# Substitutions in a nanobody designed against an InsH N-terminal domain-containing protein

The starting design was a 116-residue nanobody directed at a bacterial transposase InsH N-terminal domain-containing protein. All structures and outcomes described here were computed, and none was measured.

Target sequence: MRGSKNRQSAMFYAIRTEHFVPADHPLRPIKKMVDAELARLNDRFNAAYSNIGRPSVPPEHLIKATLLQALYSIRSERKLCEDIAADMRLRWFLDMKPDDPVFDHSTFTKNRDRFHEHGLM

Starting nanobody sequence: EVQLVESGGGQVETGGSLRLSCQASGSYPSILSMAWFRQRPGKEREFVATINLRSGSTTYGSSVKGRFTISRDNAKSTVYLQMNSLKPEDTAVYYCYAFIRRDYSWGQGTQVTVSS

Folding the sequences together gives this model.
Amino acid sequence: MRGSKNRQSAMFYAIRTEHFVPADHPLRPIKKMVDAELARLNDRFNAAYSNIGRPSVPPEHLIKATLLQALYSIRSERKLCEDIAADMRLRWFLDMKPDDPVFDHSTFTKNRDRFHEHGLM
Amino acid sequence: EVQLVESGGGQVETGGSLRLSCQASGSYPSILSMAWFRQRPGKEREFVATINLRSGSTTYGSSVKGRFTISRDNAKSTVYLQMNSLKPEDTAVYYCYAFIRRDYSWGQGTQVTVSS
Repeated sequence: MRGSKNRQSAMFYAIRTEHFVPADHPLRPIKKMVDAELARLNDRFNAAYSNIGRPSVPPEHLIKATLLQALYSIRSERKLCEDIAADMRLRWFLDMKPDDPVFDHSTFTKNRDRFHEHGLM
Repeated sequence: EVQLVESGGGQVETGGSLRLSCQASGSYPSILSMAWFRQRPGKEREFVATINLRSGSTTYGSSVKGRFTISRDNAKSTVYLQMNSLKPEDTAVYYCYAFIRRDYSWGQGTQVTVSS
């Protein structure tokens, strides 16, 4: 597990998720725009969650994952989570490392419903 | 543990074609996606193509799009890179890469040389 990863890194260049995303990939301008909007909304997110508790899925991930679902016409939250787990481009879009766990689809749905109830999506 | 063995490299003239193979040994069903990277002389390793082994979805680097095709044969635990319309700029060591649930594996590389 960790030993295997360290051995591979010592033998070759470390690869980050961004390496899988060509410079002209259509998600690059989208990510730039979405990240800017999320930074602008940060105080609103913090205020909403200080009153009712922090969600298990960060609001940035909820918004970006929902956008990915719409952009790629992904039919279910379970399929969305499976795609994120397997696709370095989607992990890059979400600022997830290759070894980060992907949120569970039922947890995603619950957090999205709570987020929607508070007018944040 | 997954081990990757590349084959199919060699020398070819400009405009020619080559097909690289990457055979995985070990727990192939645990592999989520596979990719090809290359390292051109004096350059950093760069992305060539990737395939999601569940969905079959593919992505290509801009310099190879339209000329290279990544594909899979799950029964043989193998991923291929069909390289058409080769140019001298495609001369590089080509590496196979496998992403496995929070881990990864690299092959040892295969040399492709495109002569003028």

With each chain numbered sequentially, the nanobody's framework residues F37, R45, F47 and W106, together with A35 and Y97, covered target Y13, I15, H19, F20 and P22. In CDR1, L32 lay against target A86 and S33 hydrogen-bonded to its backbone, while T59 in CDR2 hydrogen-bonded to target R89. CDR3 also reached target K5, M88, P98 and D99. Each mutant was compared with the baseline, the best design up to that point.

## D103G

In CDR3, D103 only grazed target K5. Replacing it with glycine probably made no difference to predicted binding. The mutant could not be placed with confidence, but the result suggested that the aspartate contributed little.

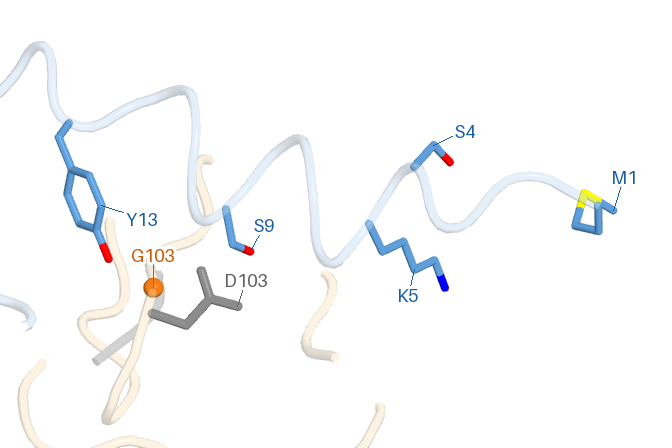
D103G near target K5, with the old side chain gray, the new one orange and target residues blue. In every panel, a dashed line is a polar contact in that particular model; only those that persist from model to model count as bonds in the text.

## N52F+D103W

N52 in CDR2 brushed target A86, and D103 brushed target K5. Aromatic residues at both positions tended to worsen predicted binding. No reliable pose emerged, so crowding by either ring remained conjecture.

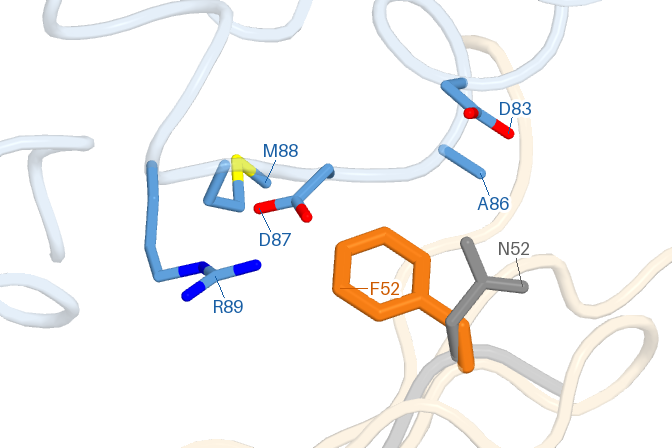
N52F, laid onto the baseline pose, near target A86 and R89.

## D103E+Y104K

This mutant lengthened D103 and replaced Y104, which rested against target K5. Modelled with the target, it seemed a weaker binder. Its placement was uncertain, although exchanging a ring for a positive charge beside a lysine may have been unfavorable.

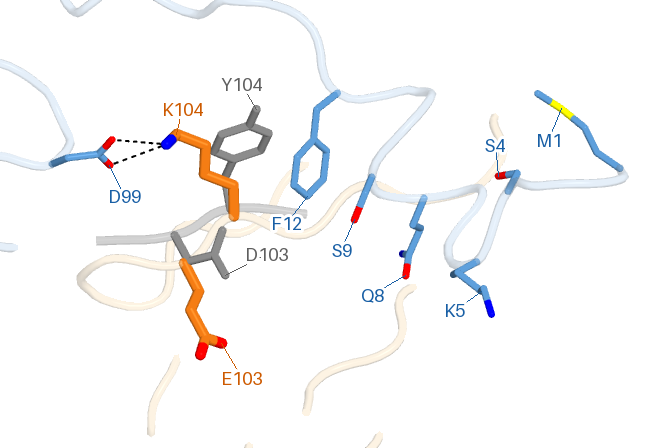
D103E+Y104K near target K5, F12 and D99.

## Y97M+F99V

Two CDR3 rings were replaced: Y97, which lay on target F20, and F99, which lay on target M88 and P98. Given these substitutions, binding was expected to diminish. No dependable pose was found; the smaller side chains may have covered the hydrophobic surface less well.

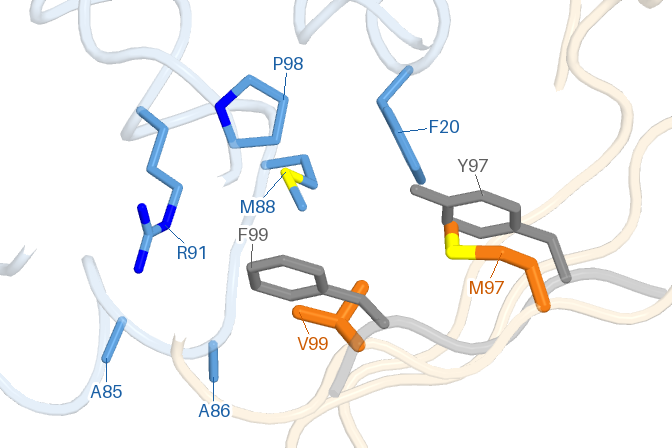
Y97M+F99V near target F20, M88 and P98.

## Y97F+R101P

Y97 lost its hydroxyl beside target F20, and R101, which had no stable target contact, became proline. The mutant was predicted to bind more avidly and became the baseline. In a shifted pose, F97 reached target I15 and M88 as well as F20, while F37 left target I15 and R102 left target D99. The proline made no lasting contact but may have stiffened CDR3. Neither substitution could be credited alone.

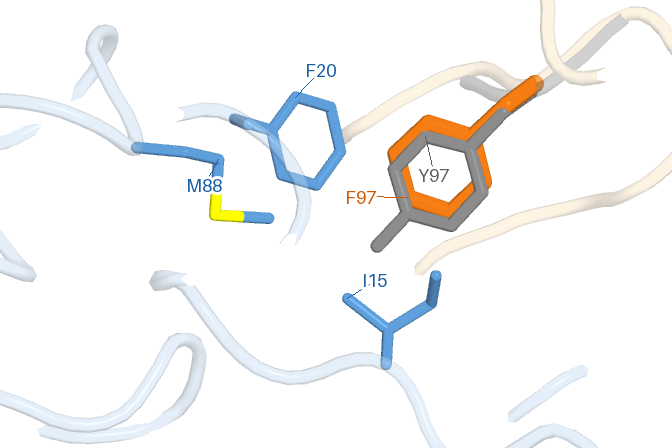
Y97F near target I15, F20 and M88.

## F97Y+D103S

F97, lying against target I15, F20 and M88, reverted to tyrosine, and D103, now without a stable contact, became serine. The pair was predicted to impair binding. Y97 kept target I15 and F20 but lost M88; F37 regained target I15, A35 left target F20, and S103 remained unengaged. The lost packing may have mattered, although the substitutions were not tested separately.

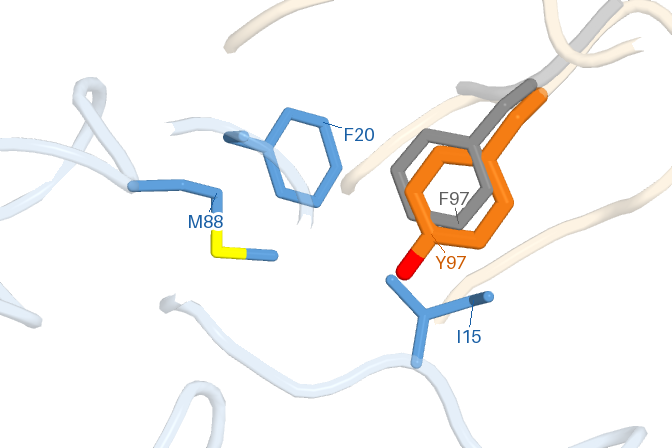
F97Y near target I15, F20 and M88.

## L53I+F97Y+F99Q

The same reversion was combined with substitutions at L53, which had no stable contact, and F99, which touched target A86, M88, R91 and P98. Together they tended to improve predicted binding, and all were carried forward.

The pose shifted again. Q99 stayed against target M88 and P98 and hydrogen-bonded to the P98 backbone, while the backbone of nanobody P101 bonded to target R91. L32 gained target A85 and F37 regained target I15. Y97 kept only target F20, A35 lost its packing there, and F47 and T59 left target P22. I53 remained unengaged. The new hydrogen bonds plausibly outweighed the lost packing, though no substitution was isolated.

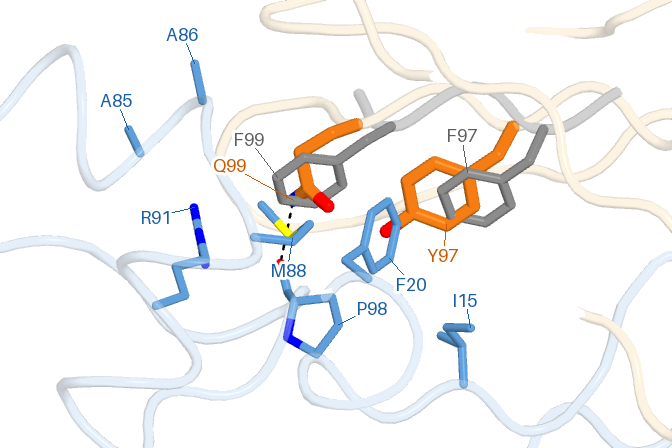
F97Y+F99Q near target F20, M88, R91 and P98.

## T59E+R102Y

T59 packed against and hydrogen-bonded to target R89, while R102 rested on target P101. Modelled in complex with the target, this mutant seemed a weaker binder. E59 formed a salt bridge with target R89 and Y102 still met target P101, but the backbone bond from nanobody P101 to target R91 disappeared. The new charge pair apparently did not compensate.

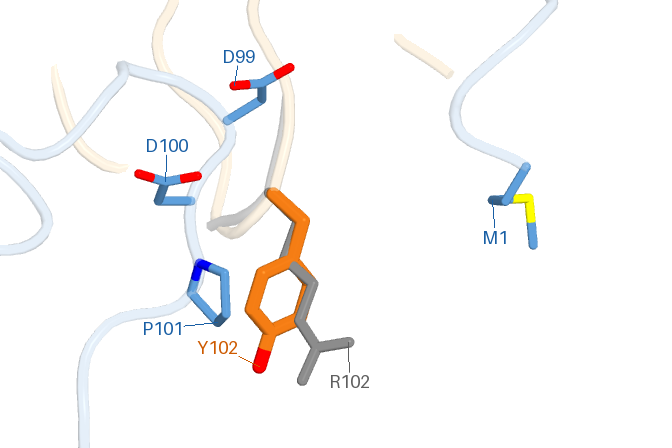
R102Y near target D99, D100 and P101.

## R102G

Here the side chain lying on target P101 was removed. Binding was expected to be greatly diminished. G102 only skimmed target D99 and P101, and as the pose moved, F37 lost target H19 and T59 lost target R89. The arginine may have braced the whole arrangement, or glycine may have made CDR3 too flexible.

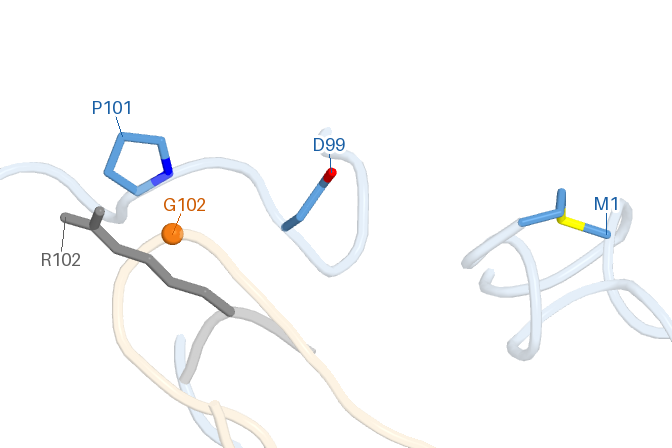
R102G near target D99 and P101.

## S33V+Q99V+D103F

S33 and Q99 hydrogen-bonded to the backbones of target A86 and P98, respectively, and D103 grazed target P98 and D99. With all three made hydrophobic, the mutant was predicted to bind far less avidly than the baseline. It had no convincing pose, but valine cannot form side-chain hydrogen bonds, which offered a plausible explanation.

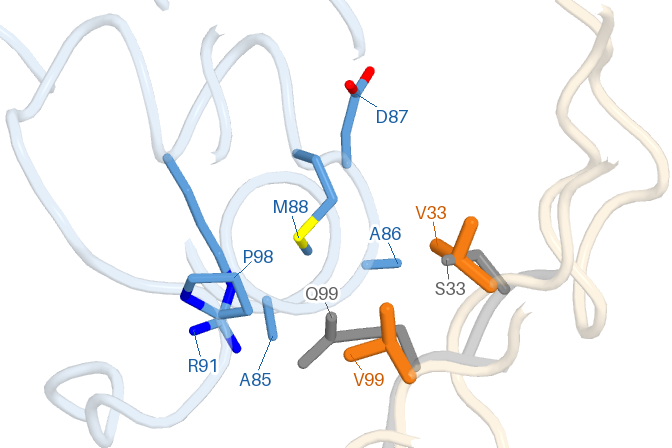
S33V+Q99V, laid onto the baseline pose, near target A86, M88 and P98.

## Y97T+Q99M+D103E

These substitutions altered Y97 on target F20, Q99 on target M88 and P98, and the peripheral D103. They were predicted to impair binding severely. The pose was unresolved, though losing both the ring and the hydrogen-bonding amide may have been costly.

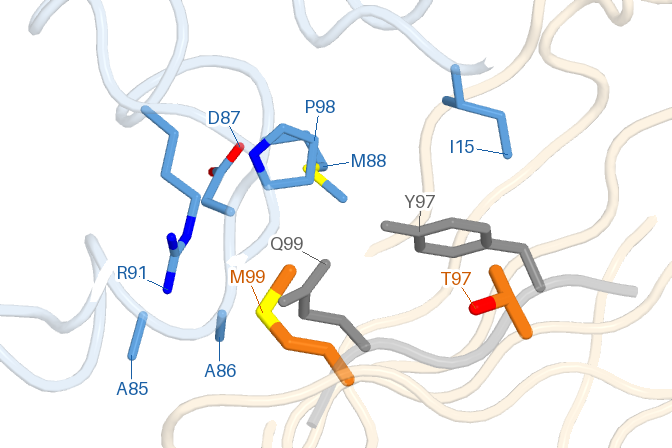
Y97T+Q99M near target I15, M88 and P98.

## D103T

D103, in marginal contact with target P98 and D99, was changed alone to threonine. This tended to leave predicted binding unchanged, and the baseline was kept. T103 grazed the same residues, again suggesting that the charge was dispensable.

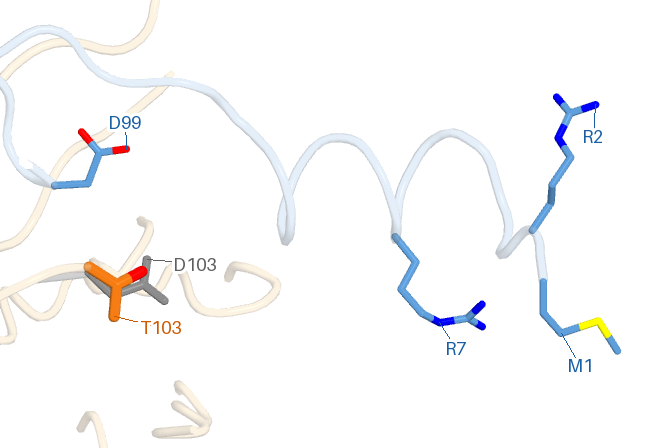
D103T near target R7 and D99.

## Y104Q

In the baseline, Y104 lay against target I15 and P98. The glutamine mutant, modelled with the target, seemed a much weaker binder. No trustworthy pose was obtained, but a flexible polar side chain was presumably a poor replacement for a ring on these nonpolar residues.

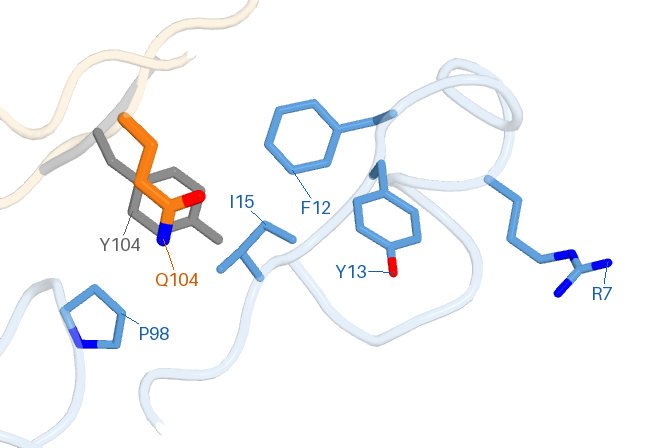
Y104Q near target Y13, I15 and P98.

## R54Y+T59Q+P101I

In the nanobody, R54 brushed target E82, T59 bonded to target R89, and the P101 backbone bonded to target R91. Given substitutions at all three, binding was expected to fall sharply. Without a reliable pose, the loss could not be traced to any one of them.

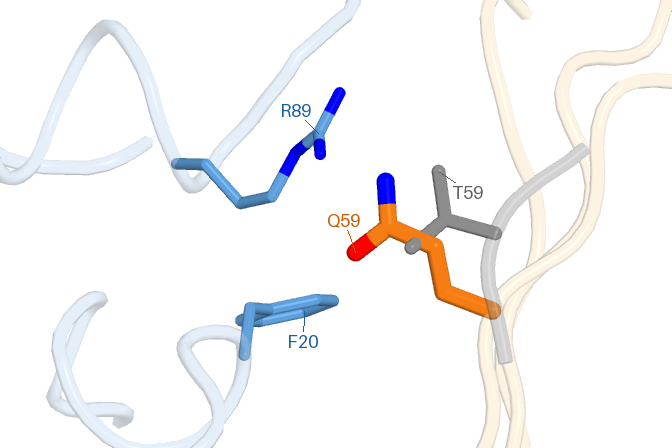
T59Q near target F20 and R89.

## A35V+D103H

A35 in CDR1 only skimmed target F20, as D103 did target P98 and D99. The mutant was predicted to bind less avidly than the baseline. V35 packed against target F20 and H103 brushed target D99, but Q99 lost its packing on target P98, Y104 left target I15, and W106 lost a hydrogen bond to the target Y13 backbone. Added bulk may have displaced these neighbors.

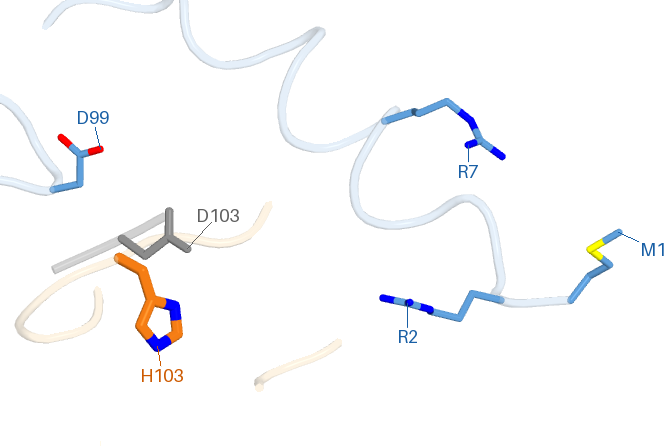
D103H near target R7 and D99.

## T50D

T50 in CDR2 had no stable target contact. Aspartate here was predicted to improve binding, and it was retained. D50 formed a salt bridge with target R89, the R45 backbone gained a hydrogen bond to target Y13, and T59 returned to target P22. Unlike E59, this acid engaged the arginine while leaving T59 in place, which may explain the benefit.

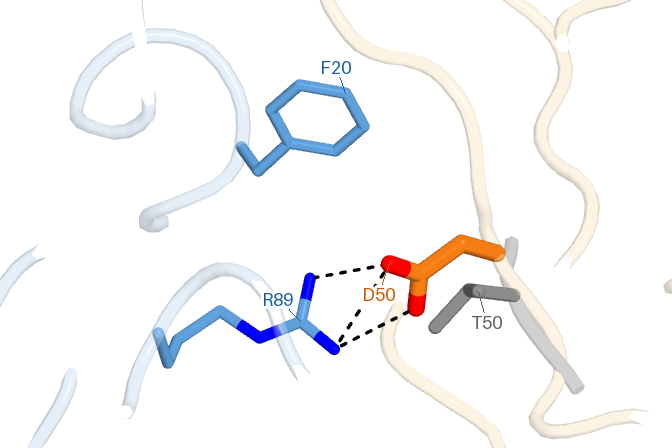
T50D near target F20 and R89.

## The final design and the target's preferences

The best design carried T50D+L53I+F99Q+R101P, with position 97 back to tyrosine. It was predicted to bind far better than the starting nanobody, and its interface was modelled with confidence.

Final nanobody sequence: EVQLVESGGGQVETGGSLRLSCQASGSYPSILSMAWFRQRPGKEREFVADINIRSGSTTYGSSVKGRFTISRDNAKSTVYLQMNSLKPEDTAVYYCYAQIPRDYSWGQGTQVTVSS

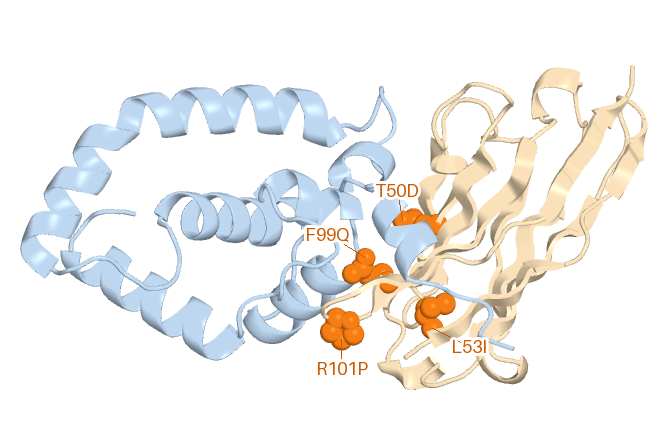
The final complex, with the target pale blue, the nanobody pale orange and side chains that differ from the start as orange spheres.

The predictions favored aromatic cover for target Y13, I15, H19 and F20, supplied by nanobody F37, F47, Y97 and W106, with Y104 spanning target I15 and P98. Around this core they favored well-placed polar groups: S33 for the target A86 backbone, Q99 for the target P98 backbone, and D50 with T59 for target R89. In the final model, R54 also formed a salt bridge with target E82. CDR3 appeared best served by proline at 101, whose backbone bonded to target R91, and arginine at 102, resting on target P101.

The predictions argued most clearly against glycine at 102 and glutamine at 104. Less directly, since these changes came in combination, they disfavored nonaromatic residues at 97, valine or methionine at 99, valine at 33 or 35, and longer side chains at 59. Position 103 tolerated glycine or threonine, but no substitution there brought a predicted gain.